The target is an addiction module antidote protein of the bacterial HigA family.

Target sequence: MTTQMFDPPHPGEIIKELCLDPLGLSVTEAAEALGVSRKTLSSILNGRAGISPEMAIRLSKAFDTTPESWMNQQAQYDLWQAQQVAGSIKVKRLYAA

Starting antibody Fv, with heavy and light chains each numbered sequentially: VH: EVQLQESGPSLVKPSQTLSLTCSVTGDPNKYDDYNWIRKFPGNKLEYMGYIFENGKTDYSPSLKSRISITRDTSKNQHYLQLNSVTSEDTATYYCASLDPLKDIGLEYWGQGTTLTVSS VL: DIVMTQSHKFMSTSVGHRVSITCKASQDIDDFLAWYQQKPGQSPKLLIYWADSRYTGVPDRFTGSGSGTDFTLTISNVQSEDLADYFCQQYDDDLFTFGGGTKLEIK

Predicted structure:
Amino acid sequence: MTTQMFDPPHPGEIIKELCLDPLGLSVTEAAEALGVSRKTLSSILNGRAGISPEMAIRLSKAFDTTPESWMNQQAQYDLWQAQQVAGSIKVKRLYAA
Amino acid sequence: EVQLQESGPSLVKPSQTLSLTCSVTGDPNKYDDYNWIRKFPGNKLEYMGYIFENGKTDYSPSLKSRISITRDTSKNQHYLQLNSVTSEDTATYYCASLDPLKDIGLEYWGQGTTLTVSS
Amino acid sequence: DIVMTQSHKFMSTSVGHRVSITCKASQDIDDFLAWYQQKPGQSPKLLIYWADSRYTGVPDRFTGSGSGTDFTLTISNVQSEDLADYFCQQYDDDLFTFGGGTKLEIK
Repeated sequence: MTTQMFDPPHPGEIIKELCLDPLGLSVTEAAEALGVSRKTLSSILNGRAGISPEMAIRLSKAFDTTPESWMNQQAQYDLWQAQQVAGSIKVKRLYAA
Repeated sequence: EVQLQESGPSLVKPSQTLSLTCSVTGDPNKYDDYNWIRKFPGNKLEYMGYIFENGKTDYSPSLKSRISITRDTSKNQHYLQLNSVTSEDTATYYCASLDPLKDIGLEYWGQGTTLTVSS
Repeated sequence: DIVMTQSHKFMSTSVGHRVSITCKASQDIDDFLAWYQQKPGQSPKLLIYWADSRYTGVPDRFTGSGSGTDFTLTISNVQSEDLADYFCQQYDDDLFTFGGGTKLEIK
């Protein structure tokens, strides 16, 4: 995995550890500031939902980050998860070496 | 571990105001929500309302005109007030807490306190 | 408000059997559905959350399923200590609502 993070955390863990905890924010306070329901935010924080492009923008505005960094975190997580079952994905080569 | 205990009168006369206290001990999360629920003699549960960590409240529509939930954060206590009670308010009253971060419903419950409304 | 309906108020079964308790929501609540067990003389206890996740310490024989409006609690290999009232509860809205309850009797 030369360009991929090994066992990356779900982006929700990153939000909690790097955004909420340092500011002492509850999920109630953070959801209000982000303009989303508590359920929307808690689903992401619990790893049950991923970060949508809209959520990436909300996070970037609230915490002075970039939407691209959040989308990259989500993509790294999703790719790692898919690769844990990659052996069961049957694909024929279409390009001759 | 969070522990909840309800306290208050066991008997109240019709038209009076019921006042109950929920005392929270153990290691409560500062940001937990607190909730009041009651169980009627017919074994039906009714959700009564909540108070969030920021003090925001809301109540079941059927009770909204006569219910109030308040707190004293320095005592780790939450209070239920129900005005103008009738015999239909006879029930076992529970307080319960949840962590909105976990979002798993009502995780911790008190033992319950039974209130009878009788002349 | 969101109405939760448990169509069977009473169910009876025998030790070792399988029983399923149903719950219907009046609107789509996604998977924000919890199940509670209340044994005689005790407070309710959380069994299942997010429709199908077991709370800590809940035996494997308790299984939740469903999403949207139709939900089921299945108890396999029923034990005598499973005698209780069972309640579903939606927590999609901040103002929760409970189903009417199902009393499970064990022969």

Every structure here is modelled, and every verdict on binding is a prediction computed from the modelled interface, not a measurement.

## Step 1: heavy 100, light 31

What does heavy P100G + light D31E do to the starting design?

It brings a large predicted loss and is discarded. Heavy P100 in CDR-H3 rests on target V27, and light D31 in CDR-L1 forms a salt bridge with target R48, but the mutant cannot be placed reliably. Glycine may loosen the loop, though neither mutation is isolated.

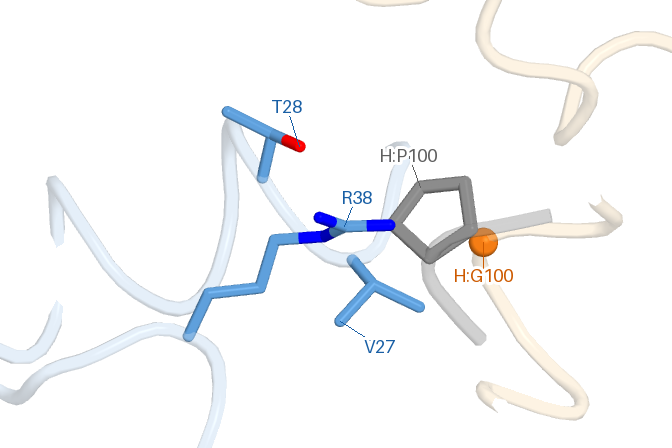
Heavy P100G is shown with target V27, T28 and R38, the old side chain gray, the new orange and the target blue. Here and below, any dashes link polar atoms that lie close in one sampled model; the text follows the consensus of the predictions, so the two can differ.

## Step 2: light 94

How does light D94Y, in CDR-L3, fare?

It is predicted to be very harmful and is dropped. The aspartate pairs with target R38, while tyrosine leaves no dependable pose. Lost charge or added bulk could be responsible.

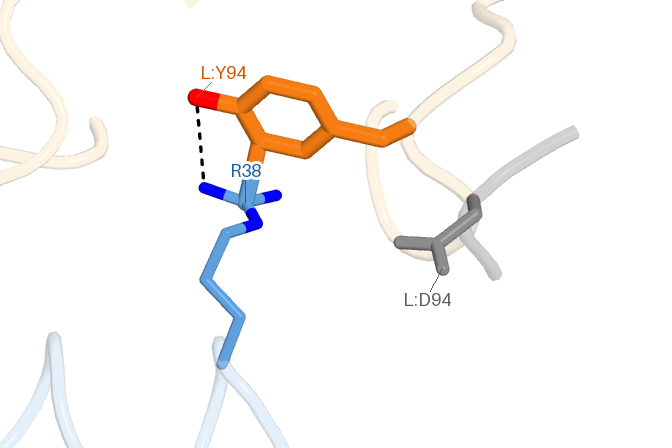
Light D94Y appears beside target R38.

## Step 3: heavy 31

What follows from heavy Y31L, in CDR-H1?

The predicted loss is large, so tyrosine stays. It lies against target S26 and hydrogen-bonds to the backbone of target G24. Leucine has neither ring nor hydroxyl, which may explain why its complex is uncertain.

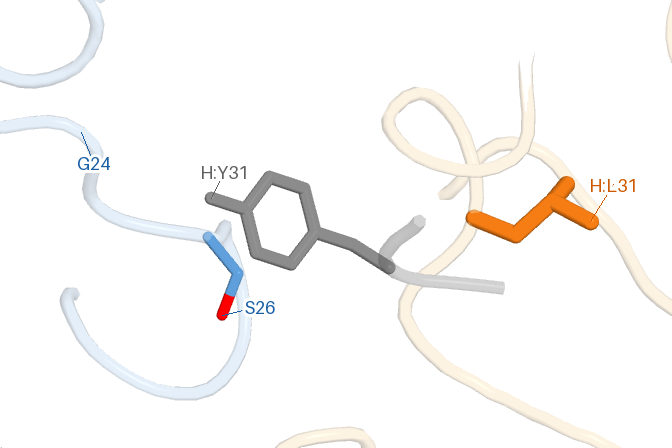
Heavy Y31L is drawn with target G24 and S26.

## Step 4: heavy 33

What is the effect of heavy D33T, in the same loop?

It is predicted to be harmful and is set aside. The salt bridge to target R38 disappears, and threonine finds no stable partner. The binder shifts: heavy D103 takes up R38, while heavy F52 leaves it and heavy Y31 and E53 lose contacts with target S26. The aspartate seems to hold the binder in register.

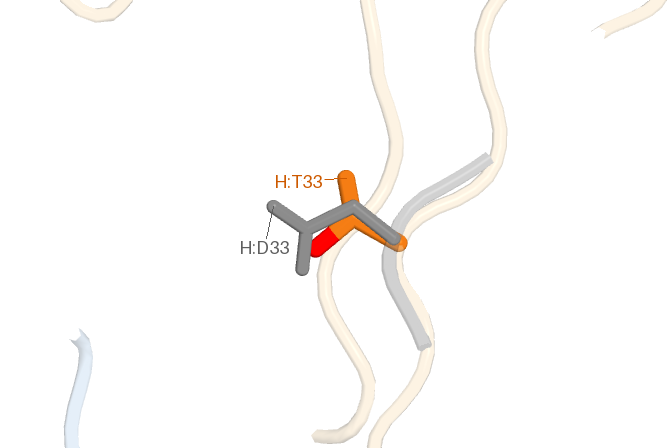
Heavy D33T is shown with the old binder laid onto the new pose and no target residue near enough to draw.

## Step 5: heavy 33 and 102

What happens with heavy D33E + K102I?

A large predicted loss rules out the pair. Beforehand, heavy D33 bridges to target R38 and heavy K102 in CDR-H3 grazes target N46; afterwards, no trustworthy pose emerges. Glutamate may be too long, but the isoleucine could also be responsible.

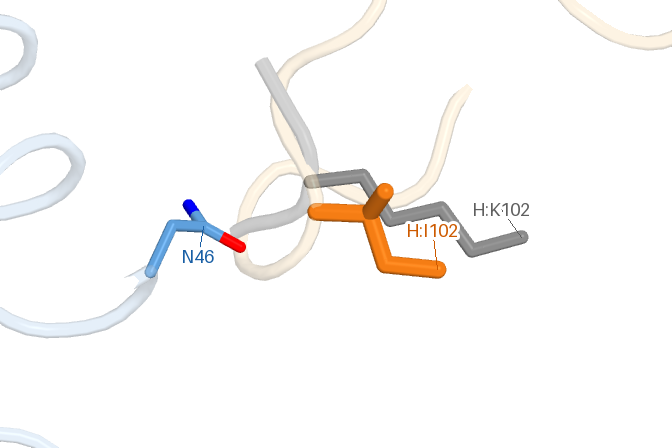
Heavy K102I appears beside target N46.

## Step 6: heavy 100, light 92

How does heavy P100W + light D92E compare with the working design?

It is a predicted loss and is not kept. Tryptophan retains target V27 and reaches target R38, while light 92 in CDR-L3 still only brushes target K39. Heavy F52 and E53 gain packing, but heavy Y31 stops resting on target S26. The bulky ring may disturb its neighbours, though its effect is not isolated.

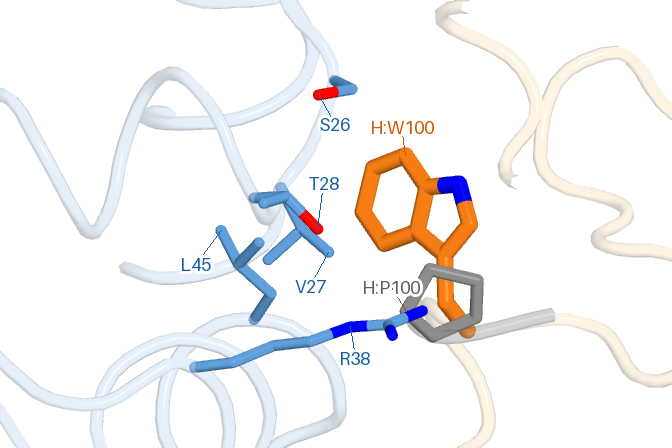
Heavy P100W is drawn among target S26, V27, T28, R38 and L45.

## Step 7: light 31

What does light D31I do?

It is predicted to be harmless, with no gain to carry forward. Isoleucine lies against target R48 where aspartate forms a salt bridge, suggesting that this charge pair is replaceable.

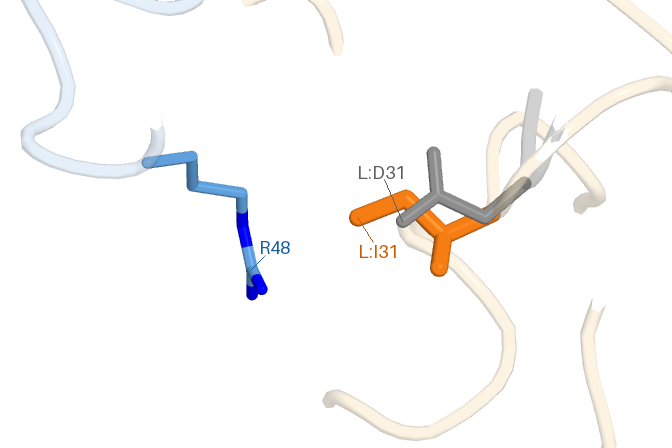
Light D31I is shown with target R48.

## Step 8: heavy 52 and 53

What comes of heavy F52E + E53D, in CDR-H2?

Predicted binding hardly moves, and the working design stands. Heavy E52 keeps the packing against target R38 and adds a salt bridge. The shorter heavy D53 loses the hydrogen bond to target S26 but no longer crowds the like-charged target E29. These effects may cancel.

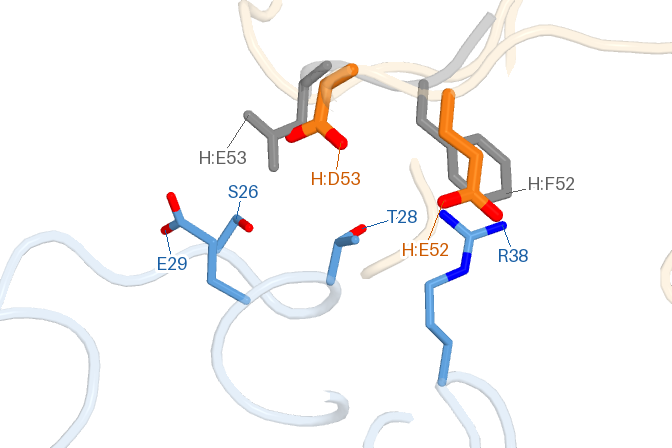
Heavy F52E + E53D appears with target S26, T28, E29 and R38.

## Step 9: heavy 103

How does the design respond to heavy D103G, in CDR-H3?

The mutation is predicted to be harmless but is not adopted. Glycine gives up a salt bridge to target K39 and a hydrogen bond to target S42. K39 trades the backbone of light Y91 for that of light D92 and gains packing there, which may compensate.

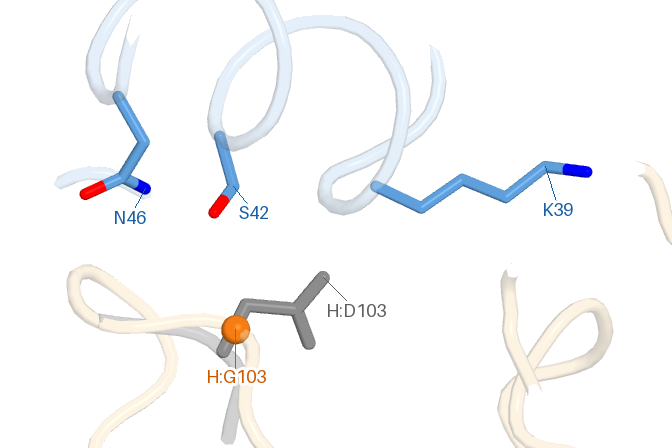
Heavy D103G is drawn with target K39, S42 and N46.

## Step 10: light 32

What about light F32E, in CDR-L1?

The prediction is essentially unchanged, so phenylalanine remains. Glutamate still lies along target K39 and adds a salt bridge, but heavy D103 loses its hydrogen bond to target S42, possibly offsetting the benefit.

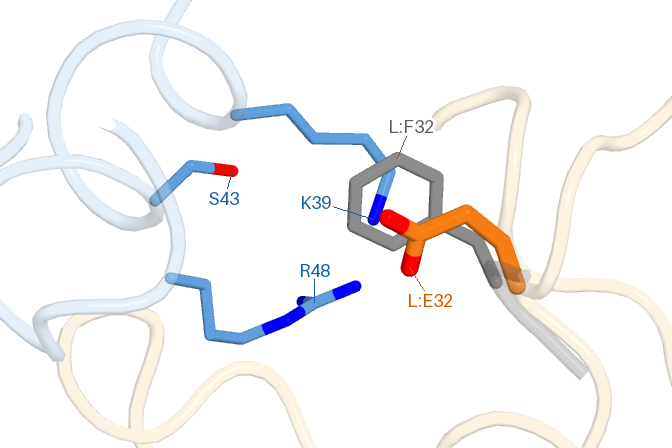
Light F32E is shown near target K39, S43 and R48.

## Step 11: light 91

Where does light Y91D, in CDR-L3, leave the design?

It is predicted to be neutral and is left behind. The backbone hydrogen bond to target K39 survives, joined by a salt bridge. Since heavy D103 already pairs with that lysine, another acid may add little.

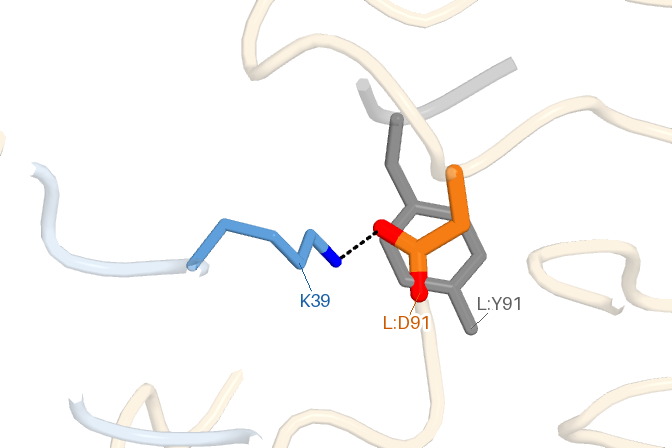
Light Y91D appears beside target K39.

## Step 12: heavy 101, light 92

What results from heavy L101E + light D92N?

The pair is predicted to be helpful, and both mutations enter the working design. In CDR-H3, glutamate preserves leucine's packing against target K16 and L45 and its backbone hydrogen bond to target N46. It adds contact with target V27 and a salt bridge to K16, although heavy D103 loses packing against target S42. Light 92 still only skims target K39. The new charge pair is the likeliest explanation, but neither mutation is tested alone.

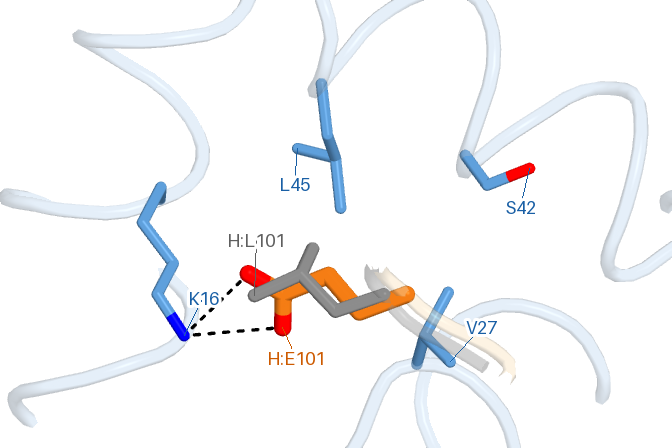
Heavy L101E is drawn among target K16, V27, S42 and L45.

## Step 13: heavy 103, light 32

How does heavy D103I + light F32L fare on this new background?

The pair is rejected with a large predicted loss. Isoleucine touches target S42 but cannot keep aspartate's hydrogen bond to it or the salt bridge to target K39. Leucine scarcely reaches K39, and heavy K102 loses its backbone bond to target N46. Each position tolerates a different single mutation earlier, so stripping both partners from K39 may be the problem.

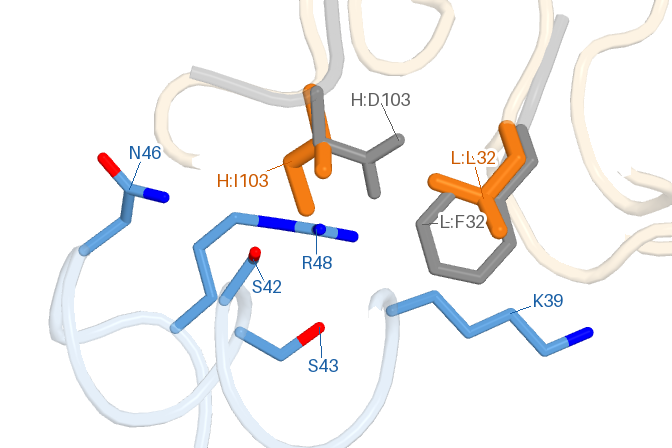
Heavy D103I + light F32L appears with target K39, S42, S43, N46 and R48.

## Step 14: heavy 52

What does heavy F52W change?

It yields a predicted gain and joins the working design. Tryptophan rests against target R38 as phenylalanine does, and heavy Y31 picks up the hydrogen bond to target G24 also seen at the start. A broader, electron-rich ring plausibly suits arginine's flat, positive group better.

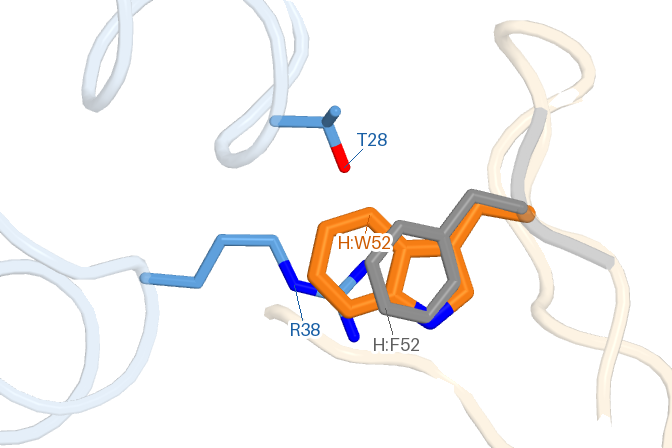
Heavy F52W is shown with target T28 and R38.

## Step 15: heavy 52

And what happens with heavy W52N?

This is predicted to be very harmful, so tryptophan stays. Asparagine loses target R38 and only grazes target T28, while heavy E101 comes away from target L45. Phenylalanine, tryptophan and glutamate all lie against R38, suggesting that reaching it is what matters here.

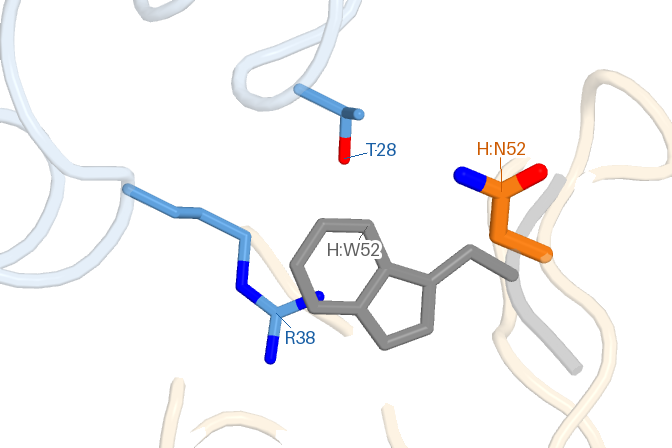
Heavy W52N is drawn with target T28 and R38.

## Step 16: heavy 103

What does heavy D103G do in the current working design?

Again it is predicted to be harmless and is not retained. The side-chain bonds to target K39 and S42 vanish, as does the heavy Y31 bond to target G24. However, the backbones of heavy P100 and E101 now bond to S42, and light N92 replaces light Y91 at K39. Backbone groups apparently cover for the missing acid.

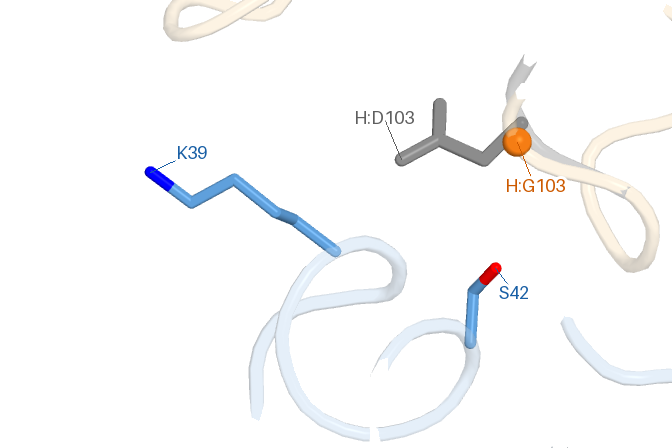
Heavy D103G appears beside target K39 and S42.

## Step 17: heavy 31 and 103

How does heavy Y31F + D103E turn out?

The predicted loss is large, and neither mutation is kept. Phenylalanine lacks the hydroxyl for bonding to target G24, and glutamate lengthens the acid serving target K39 and S42. With no reliable pose, contacts cannot settle the cause, although a need for the hydroxyl would also fit heavy Y31L.

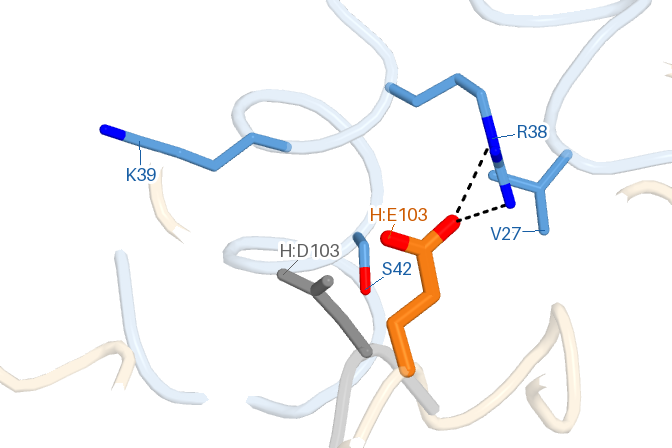
Heavy D103E is shown with target V27, R38, K39 and S42.

## Step 18: heavy 33

What is the outcome of heavy D33L?

It is predicted to be very harmful and is discarded. Leucine settles against target T28 instead of pairing with target R38. Heavy W52 and P100 both lose R38, which turns to heavy D103. As with threonine, removing the aspartate seems to disorganize the contacts around this arginine.

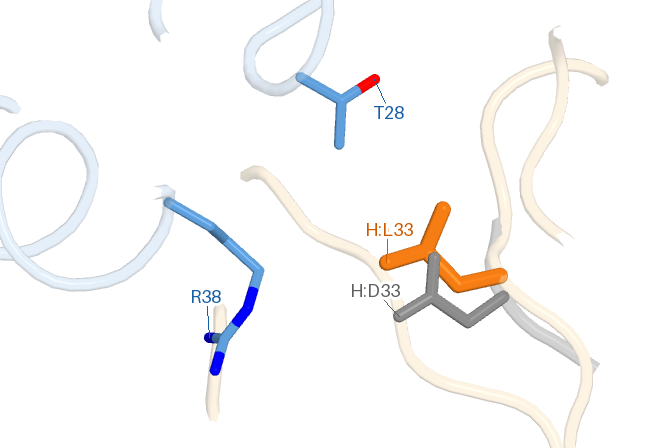
Heavy D33L is drawn with target T28 and R38.

## What the target wants

The best design carries heavy F52W + heavy L101E + light D92N, with a confidently modelled interface and a large predicted gain over the start.

Final sequence: VH: EVQLQESGPSLVKPSQTLSLTCSVTGDPNKYDDYNWIRKFPGNKLEYMGYIWENGKTDYSPSLKSRISITRDTSKNQHYLQLNSVTSEDTATYYCASLDPEKDIGLEYWGQGTTLTVSS VL: DIVMTQSHKFMSTSVGHRVSITCKASQDIDDFLAWYQQKPGQSPKLLIYWADSRYTGVPDRFTGSGSGTDFTLTISNVQSEDLADYFCQQYNDDLFTFGGGTKLEIK

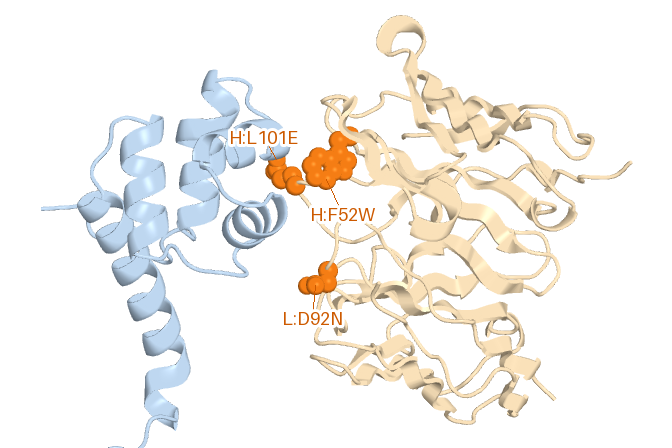
The final complex shows the target in pale blue and the binder in pale orange, with side chains that differ from the start as orange spheres.

The predictions favor surrounding target R38 with a short acid at heavy 33 and a broad aromatic ring at heavy 52, with proline at heavy 100 resting on both R38 and target V27. They favor tyrosine at heavy 31 for target G24 and S26. Glutamate at heavy 101 appears to suit target K16, offering charge as well as packing, though its predicted gain comes together with light D92N.

Around target K39 and R48, the models are more permissive. Extra acids at light 32 or 91 bring no predicted gain, heavy 103 tolerates glycine, and light 31 accepts isoleucine. Light W50 lies against target N46 and R48 but is never varied.

The predictions argue against uncharged replacements at heavy 33, leucine at heavy 31, a side chain too short to reach target R38 at heavy 52, and weakening the contacts of heavy 103 and light 32 with target K39 together. They also disfavor tyrosine at light 94, even though that aspartate's initial salt bridge is not among the final contacts.